# Side-chain choices in a minibinder against a DYW domain-containing protein

The target, a DYW domain-containing protein from lamiids (possibly a single domain of it): MMIPPNEVVLGSLLGSCSFHKNLELGECLIKELVQMYPDNTEYHVLLSNMYSLAGRNDKANSIRVVLRSRGVRKVPGISSIYVGGQIHCFSAGDKLHPQIQEIYMMLDEMIRKVRLAGYAPDTTCDYYGYDQEEKEQALFSHSEKLAVCFGLISTQAGMPLYILKNLRICQDCHSAMKVVSKVYNREIVIRDRNRFHRFKLGSCSCFDYW

The starting design, a 75-residue minibinder: GEEEVIEALRGIVEKYKEELEKGQARPIVLLGAQFAIAPVISAFDDVDEKWLHEQADEALKQLEEFVEEYERKNQ

In silico complex, binder last:
Amino acid sequence: MMIPPNEVVLGSLLGSCSFHKNLELGECLIKELVQMYPDNTEYHVLLSNMYSLAGRNDKANSIRVVLRSRGVRKVPGISSIYVGGQIHCFSAGDKLHPQIQEIYMMLDEMIRKVRLAGYAPDTTCDYYGYDQEEKEQALFSHSEKLAVCFGLISTQAGMPLYILKNLRICQDCHSAMKVVSKVYNREIVIRDRNRFHRFKLGSCSCFDYW
Amino acid sequence: GEEEVIEALRGIVEKYKEELEKGQARPIVLLGAQFAIAPVISAFDDVDEKWLHEQADEALKQLEEFVEEYERKNQ
Repeated sequence: MMIPPNEVVLGSLLGSCSFHKNLELGECLIKELVQMYPDNTEYHVLLSNMYSLAGRNDKANSIRVVLRSRGVRKVPGISSIYVGGQIHCFSAGDKLHPQIQEIYMMLDEMIRKVRLAGYAPDTTCDYYGYDQEEKEQALFSHSEKLAVCFGLISTQAGMPLYILKNLRICQDCHSAMKVVSKVYNREIVIRDRNRFHRFKLGSCSCFDYW
Repeated sequence: GEEEVIEALRGIVEKYKEELEKGQARPIVLLGAQFAIAPVISAFDDVDEKWLHEQADEALKQLEEFVEEYERKNQ
């Protein structure tokens, strides 16, 4: 008797395999997910990233060509935070928020502090054609980081921050949020597409296996 | 404790079911429920964390299923 894997279980195992570079198991799991859910481009992106990490850029690019030939475009990441009775939404590189200058000033400060405290930007994914500075700048303006910055400037020290993300939180933002929670002594709860992540004192409730 | 978690989550789910029945839009109901549930994750350090997250996920799933059924019945 064959019991098909649950999408959430497979997605969690895939995240762990990508993080730990277990290519054979990861490839097998991702191919099953792609067959079961062919319209869910997250699994295609995960497979592409896994091949890139393994130095198999030919296979990584083949997957991206397939996505483009289907007309599939990356859904933009949007993060929301509830402050002062209002929901504030951010997209990557957002420049439309009324306090955007203050948010980007906070972003620069936050990134400096968390890098000193051990955050290392992970620029290994999806920034083709950019030099290293451009890759880091794009990474720093992900919607989660902007939402957290707005939370830091607009709420009292010590208050928890509650954020919703429409997509799965990326590995770089996940690493950053752990360090932010320690540096600023803030509890950060992010509900991404799949689960709640609680960041506190430098760790996440998922223990890095999301 | 666990009893308080279950009561808090049940109250949130029932509140947002009522908002839907009063005509509130699906995105507002689901977004509002998620923002209401997230503080429950922060508030209860006296329970098993894995269990707490499972209860929060189940509560949200129950509301999502209710919303889908409500919309099917009231097209």

The site lay mainly on the target's strands, where I87, Y162, L164, V189 and F196 offered nonpolar surface near the charged R191 and R198. The binder covered it with helices 2 and 3. From helix 2, F35 rested against target S80, I81, Y82, I87, Y162 and L164, while I37 and I41 met target F196. Binder D45 and E49 formed salt bridges with target R198, and binder D57 formed one with target R191.

None of these binders was made or assayed, and all structures and binding effects are predictions. Each mutant was built from the best design so far, the current lead, and compared with it.

## 1. L31->I and P39->M

Together, L31->I and P39->M were predicted to be advantageous. On helix 2, P39 had touched only target Y162, whereas methionine also reached Y82. Isoleucine at 31 kept target L164 but lost I87. Nearby, binder A38 gained target V189 and F196, binder F35 gained I163, and binder I41 lost V189.

A flexible nonpolar chain suits aromatic neighbors, and removing a mid-helix proline may have steadied the backbone, but neither mutation was tried alone. Both were carried forward.

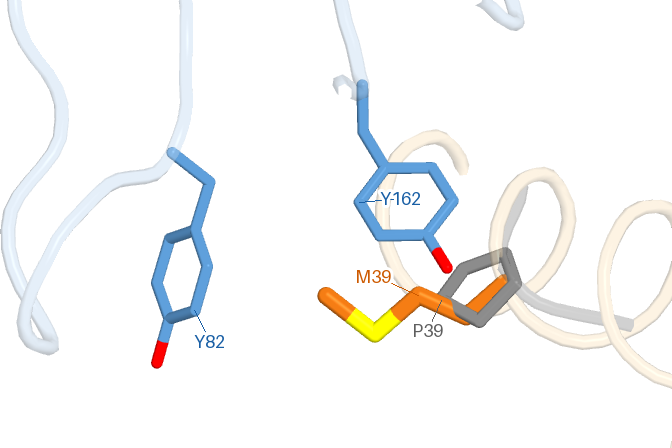
P39->M beside target Y82 and Y162, with the old side chain in gray, the new one in orange and target residues in blue. In every panel, a dashed line is a polar contact in that particular model; only those that persist from model to model count as bonds in the text.

## 2. F35->L and L60->M

Predicted affinity decreased sharply with F35->L and L60->M, and the mutant had no reliable docked position. Binder F35 had filled a broad patch spanning target S80 to Y82, I87 and Y162 to L164, while L60 on helix 3 only grazed target R191. Replacing the wide ring with a smaller leucine was the likelier cause, although the pairing left this unproven. Both mutations were discarded.

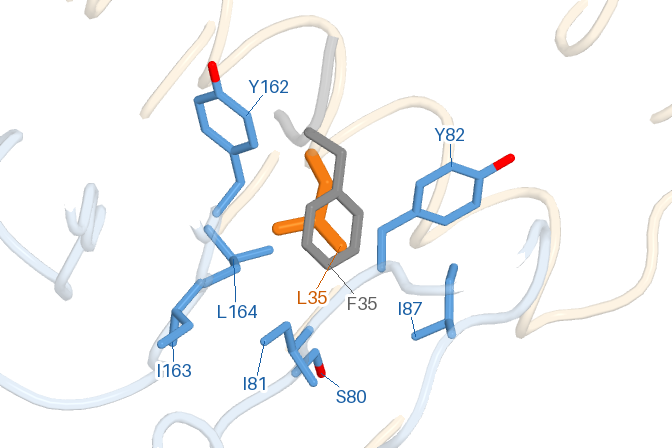
F35->L among target S80, I81, Y82, I87, Y162, I163 and L164.

## 3. S42->A and D57->E

The mutant carrying S42->A and D57->E outperformed the current lead in silico. Binder S42 had hydrogen-bonded to target Y162 and E187. Alanine gave up those bonds but packed against P160 and Y162 and kept a backbone hydrogen bond to R198. On helix 3, glutamate at 57 preserved the salt bridge to target R191, added packing against R195 and F196, and hydrogen-bonded to the F196 backbone.

The binder also shifted, and its I41 regained target V189. Glutamate's extra methylene plausibly supplied useful reach, though the credit could not be divided. This mutant became the current lead.

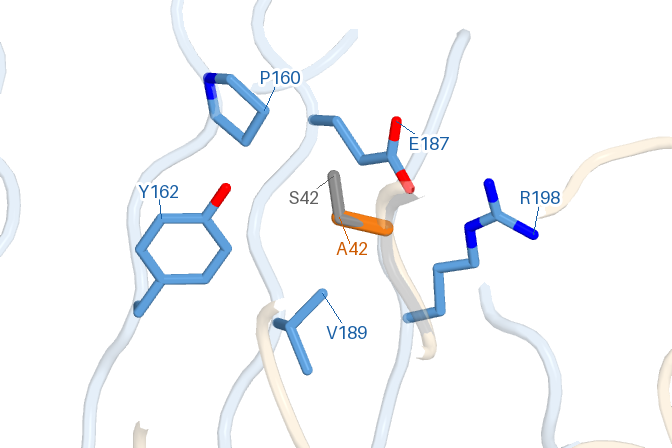
S42->A near target P160, Y162, E187, V189 and R198, with the old binder laid onto the new pose.

## 4. H53->K

H53->K was predicted to be severely damaging. The histidine, on helix 3, had lain against target F196 and S205 and hydrogen-bonded to S205. Lysine lost these contacts and placed a positive charge near target R195. Small gains elsewhere, including binder Q34 and L60 against target R191, did not compensate. Repulsion and lost packing probably both contributed, and histidine stayed.

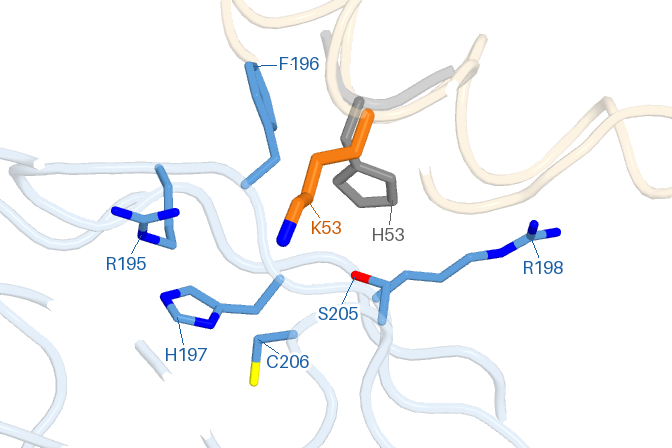
H53->K beside target R195, F196, H197, R198 and S205.

## 5. R26->M and M39->Q

R26->M with M39->Q was predicted to be tolerated, with no clear gain. Binder R26, early in helix 2, had lacked a lasting partner, whereas methionine met target Y51 and R56, outside the main site. Binder P27, I28 and L30 also picked up outlying contacts. Glutamine at 39 held target Y162 but lost Y82. These changes may have canceled out, or each may have mattered little. Neither mutation was kept.

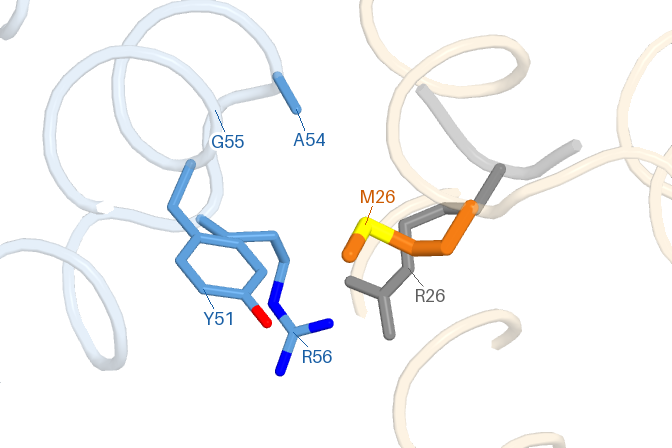
R26->M near target Y51, A54, G55 and R56.

## 6. K73->R

Predicted affinity was essentially unchanged by K73->R. Near the end of binder helix 3, neither side chain engaged the target consistently. Trading one positive residue for another away from the interface offered little, and the current lead stood.

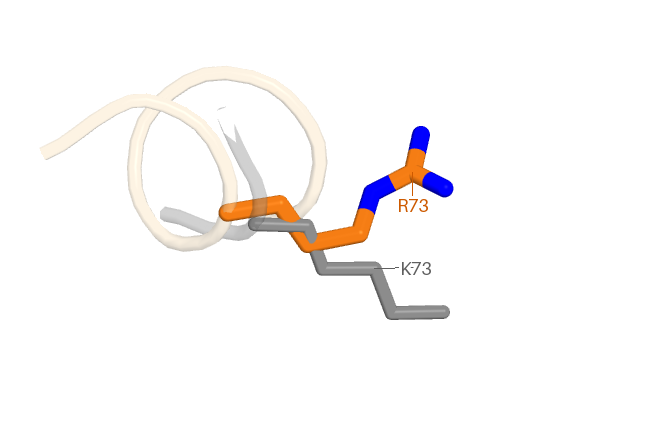
K73->R, with no target residue close enough to be drawn.

## 7. I37->T

I37->T was computed to be strongly unfavorable. Isoleucine on helix 2 had packed against target F196, and with threonine no dependable complex emerged. Both residues branch at the beta carbon, but threonine is shorter and carries a hydroxyl. The result suggested that this position needed a larger, fully nonpolar surface against the ring. Isoleucine was retained.

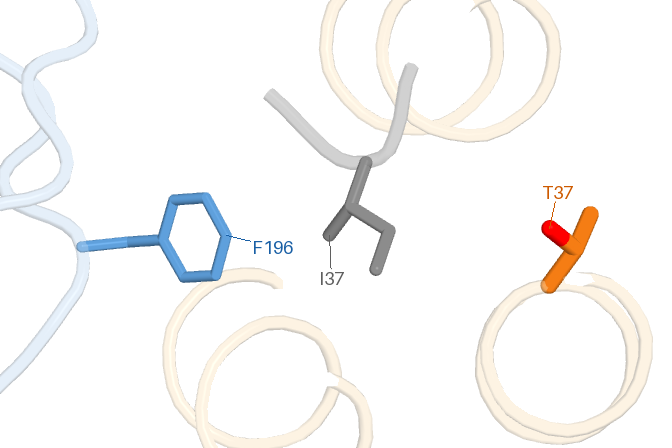
I37->T beside target F196, with the mutant laid onto the earlier design's pose.

## 8. Q24->Y and M39->W

With Q24->Y and M39->W, the mutant underperformed badly in silico. Position 24, in a binder loop, had no regular target contact before or after. Tryptophan at 39 touched target Y162 but lost Y82. Glutamine had lost Y82 too, without an overall penalty, so that contact alone did not explain the drop. The rigid indole may have fitted poorly, or tyrosine may have disturbed the loop. Both were dropped.

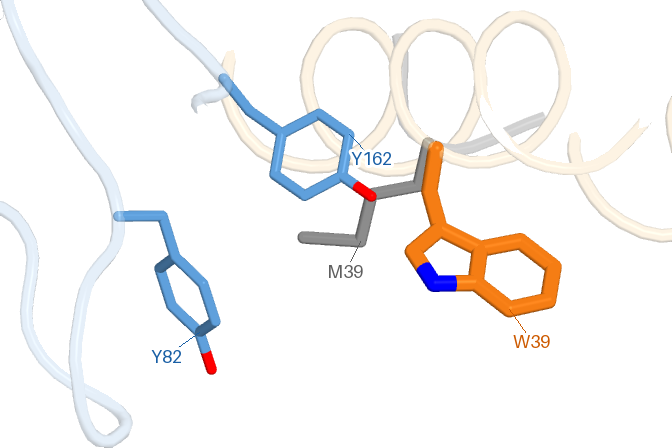
M39->W beside target Y82 and Y162.

## 9. A42->K

A42->K was predicted to be very harmful, leaving the binder's placement uncertain. The alanine, late in helix 2, had sat against target P160 and Y162. Since serine and alanine had both fitted, lysine was probably too long, and its charge would have come near target R198 and K200. Alanine remained.

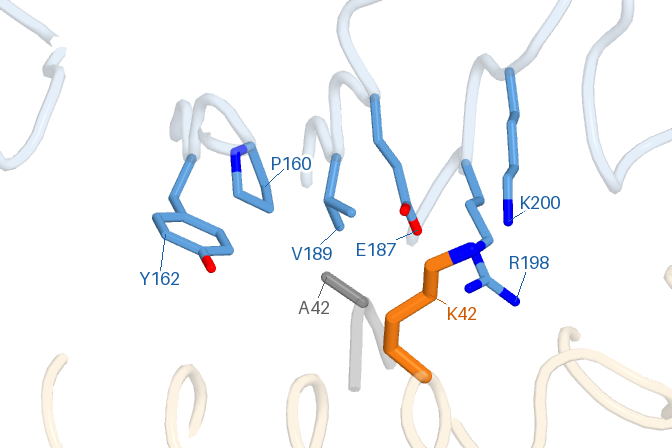
A42->K near target P160, Y162, E187, R198 and K200, with the mutant laid onto the earlier design's pose.

## 10. A38->E and H53->W

A large decrease in predicted affinity followed A38->E and H53->W, and no convincing pose was found. Binder A38 had nestled among target Y162, V189 and F196, where glutamate would have forced a charge into nonpolar surroundings. Tryptophan at 53 may have crowded target F196 and S205. Either could have been responsible, and neither was kept.

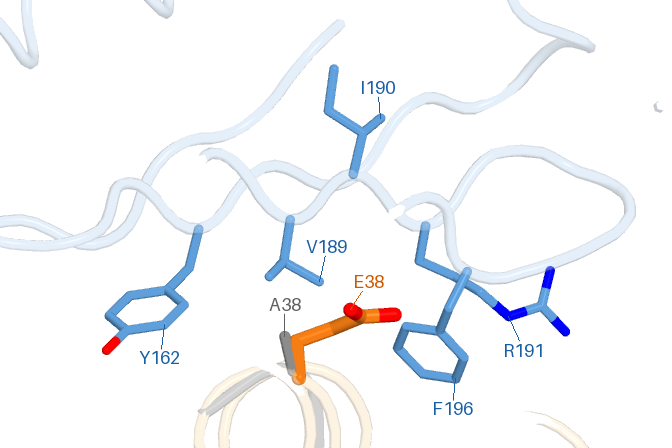
A38->E among target Y162, V189, R191 and F196, with the mutant laid onto the earlier design's pose.

## 11. A56->Y

A56->Y was computed to be highly unfavorable. The alanine on binder helix 3 had touched target F196, and the tyrosine mutant did not dock reliably. Aromatic rings often pack well together, but a methyl group already reached F196 here, so there was probably no room for another ring. The current lead was unchanged.

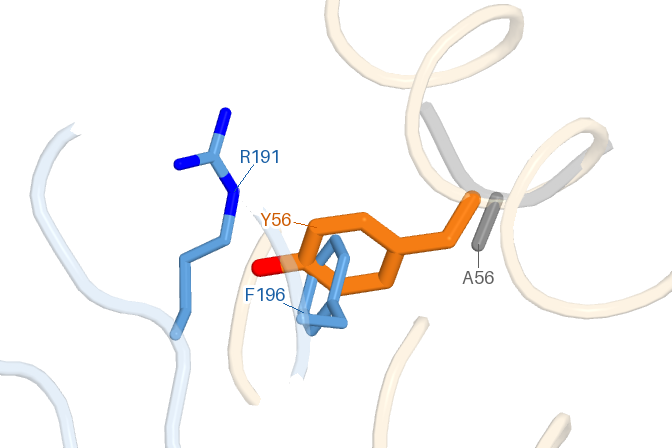
A56->Y near target R191 and F196, with the mutant laid onto the earlier design's pose.

## 12. Q34->R and E57->D

Predicted affinity decreased with Q34->R and E57->D. On helix 2, arginine kept glutamine's packing against target L164 but brought a like charge near R191. Aspartate at 57 retained the salt bridge to target R191 while losing the packing against R195 and F196 and the hydrogen bond to the F196 backbone. This fitted the idea that glutamate's reach helped, although repulsion at 34 could also have explained the decline. Both mutations were rejected.

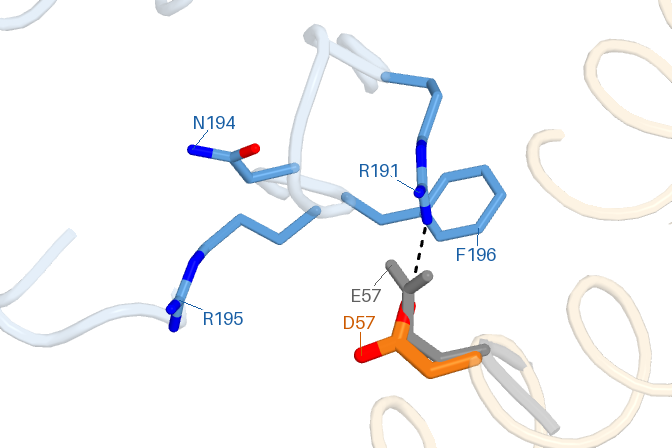
E57->D beside target R191, N194, R195 and F196.

## 13. Q24->S and I28->L

The combination of Q24->S and I28->L was predicted to be harmless but no real improvement. Binder loop position 24 still had no steady partner. On helix 2, position 28 exchanged a contact with target C17 for one with F19. Swapping similar nonpolar side chains outside the main site apparently mattered little, and the current lead was kept.

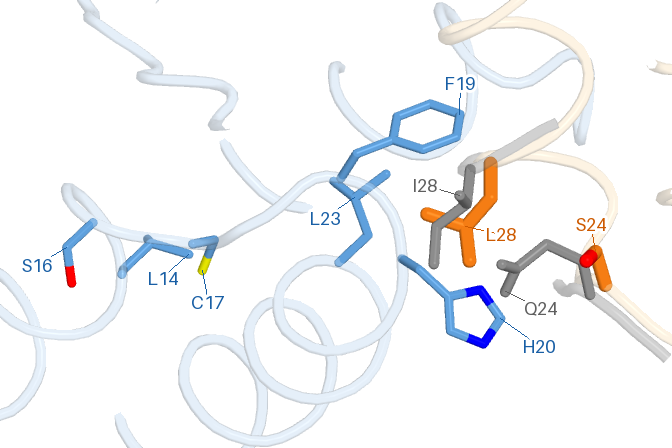
I28->L and Q24->S, with target L14, S16, C17, F19, H20 and L23.

## 14. P27->L

P27->L was predicted to be deeply damaging, and the modelled binder lost its defined position. Binder P27 had made no persistent target contact, so contacts did not explain the result. Proline restricts the backbone and often suits the first turn of a helix, so it may have shaped the start of helix 2. It was retained.

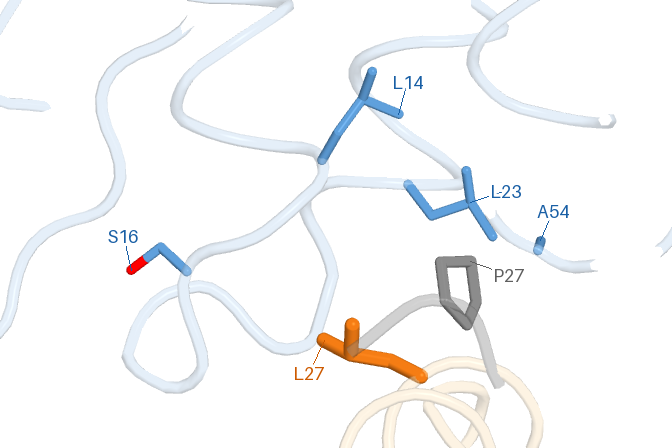
P27->L near target L14, S16, L23 and A54, with the mutant laid onto the earlier design's pose.

## 15. L52->W and E57->W

The mutant with L52->W and E57->W underperformed by a wide margin in silico and had no trustworthy pose. On helix 3, L52 had only brushed target R198, while E57 had engaged R191, R195 and F196. Tryptophan at 57 could not supply the salt bridge, and either bulky ring might have disrupted the fit. Neither mutation was carried forward.

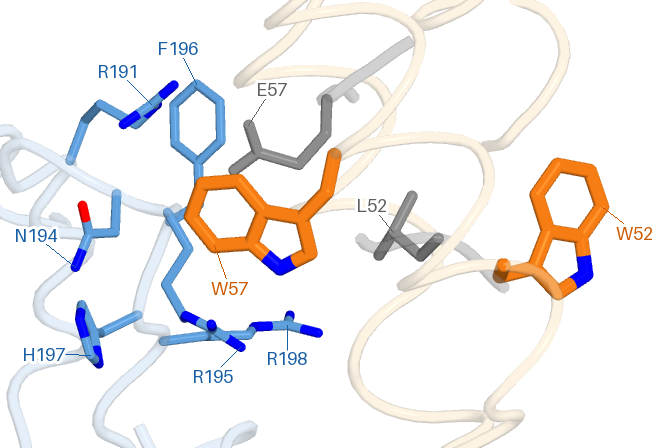
E57->W and L52->W near target R191, R195, F196 and R198, with the mutant laid onto the earlier design's pose.

## 16. L52->F and A56->H

L52->F together with A56->H was computed to be very unfavorable, with no settled binding position. Histidine, like tyrosine before it, put a ring where binder A56 had met target F196, consistent with a shortage of space. Phenylalanine at 52, near target R198, may have added to the problem, but that position was never changed alone. Both were discarded.

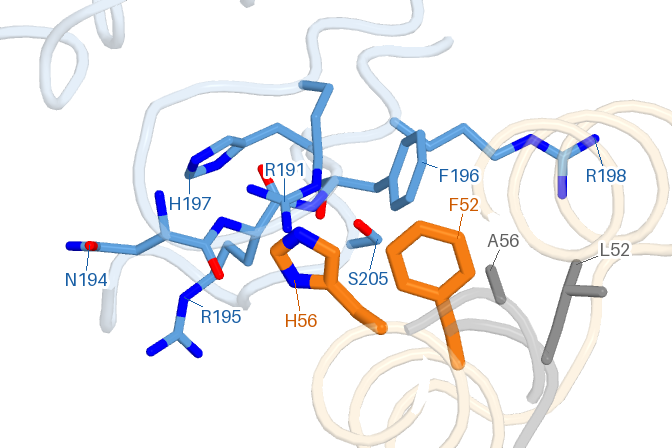
A56->H and L52->F near target R191, F196, R198 and S205, with the mutant laid onto the earlier design's pose.

## 17. H53->M

Predicted affinity increased with H53->M. Methionine gave up histidine's hydrogen bond to target S205 but kept the packing against F196 and S205 and extended it to R198. The binder shifted, its Q34 and L60 settling against target R191 while its A38 lost F196.

Lysine, similarly long and flexible, had fared far worse in the predictions. The contrast suggested that an uncharged chain suited the F196 ring and the nonpolar stem of R198. This mutant became the current lead.

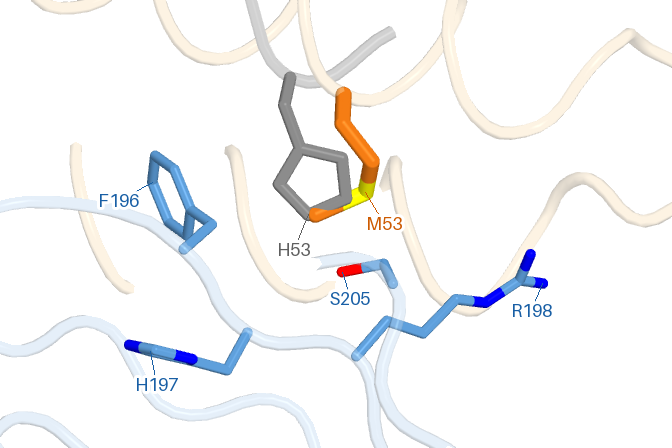
H53->M beside target F196, H197, R198 and S205.

## 18. P27->V

P27->V was predicted to be severely harmful, and no credible complex was obtained. Again, binder P27 had no lasting target contact whose loss could explain this. Valine and leucine differ in size and branching, so their shared result pointed toward a backbone role for proline. The mutation was not kept.

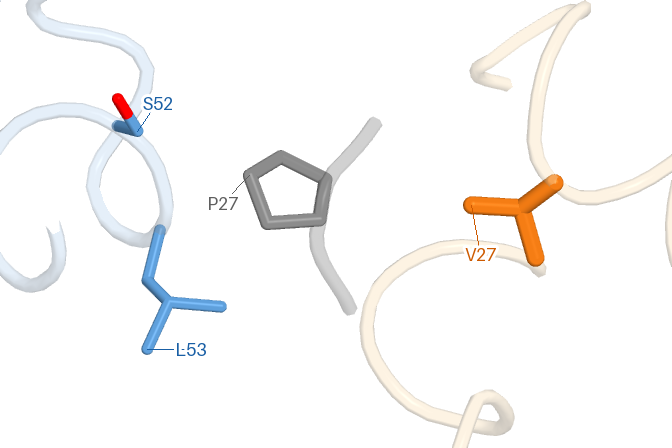
P27->V near target S52 and L53, with the mutant laid onto the earlier design's pose.

## The final design and what the target favors

The best design was mutant 17, carrying L31->I, P39->M, S42->A, H53->M and D57->E. It far outperformed the starting design in silico, and its interface was predicted with confidence.

Its sequence: GEEEVIEALRGIVEKYKEELEKGQARPIVLIGAQFAIAMVIAAFDDVDEKWLMEQAEEALKQLEEFVEEYERKNQ

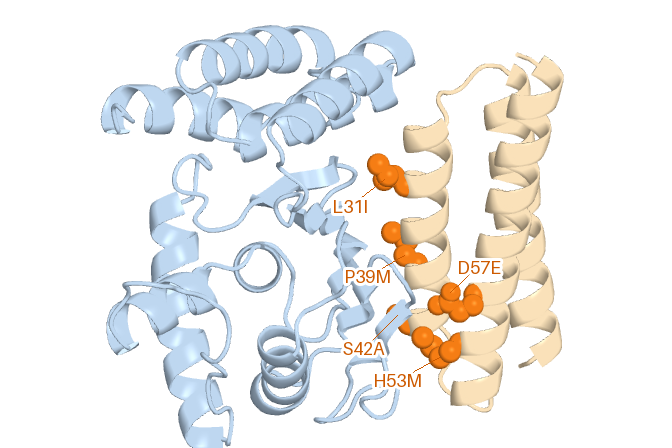
The whole final complex, with the target in pale blue, the binder in pale orange and the side chains that differ from the start as orange spheres.

The predictions favored nonpolar coverage of the target's strands. Binder F35 spread an aromatic ring over the patch around target Y82, I87, Y162 and L164, flanked by I31 and M39, although the individual contributions of these three were not isolated. Around target F196, the preferred binder residues were a hydrophobic I37 and a flexible, uncharged M53, with I41 and L60 completing the packing. Small side chains appeared to suit the close approaches at binder positions 38, 42 and 56.

At the edges, the favored design matched the target's positive charges with acids: binder D45 with target R198 and K200, E49 with R198, and the longer-reaching E57 with R191.

The predictions argued against lysine at binder positions 42 and 53, threonine at 37, a ring at 56, and replacing P27, despite its lack of steady contacts. Less certainly, because they came in pairs, they disfavored a smaller residue at 35, a positive charge at 34, an acid at 38, and bulky aromatics at 39, 52, 53 and 57.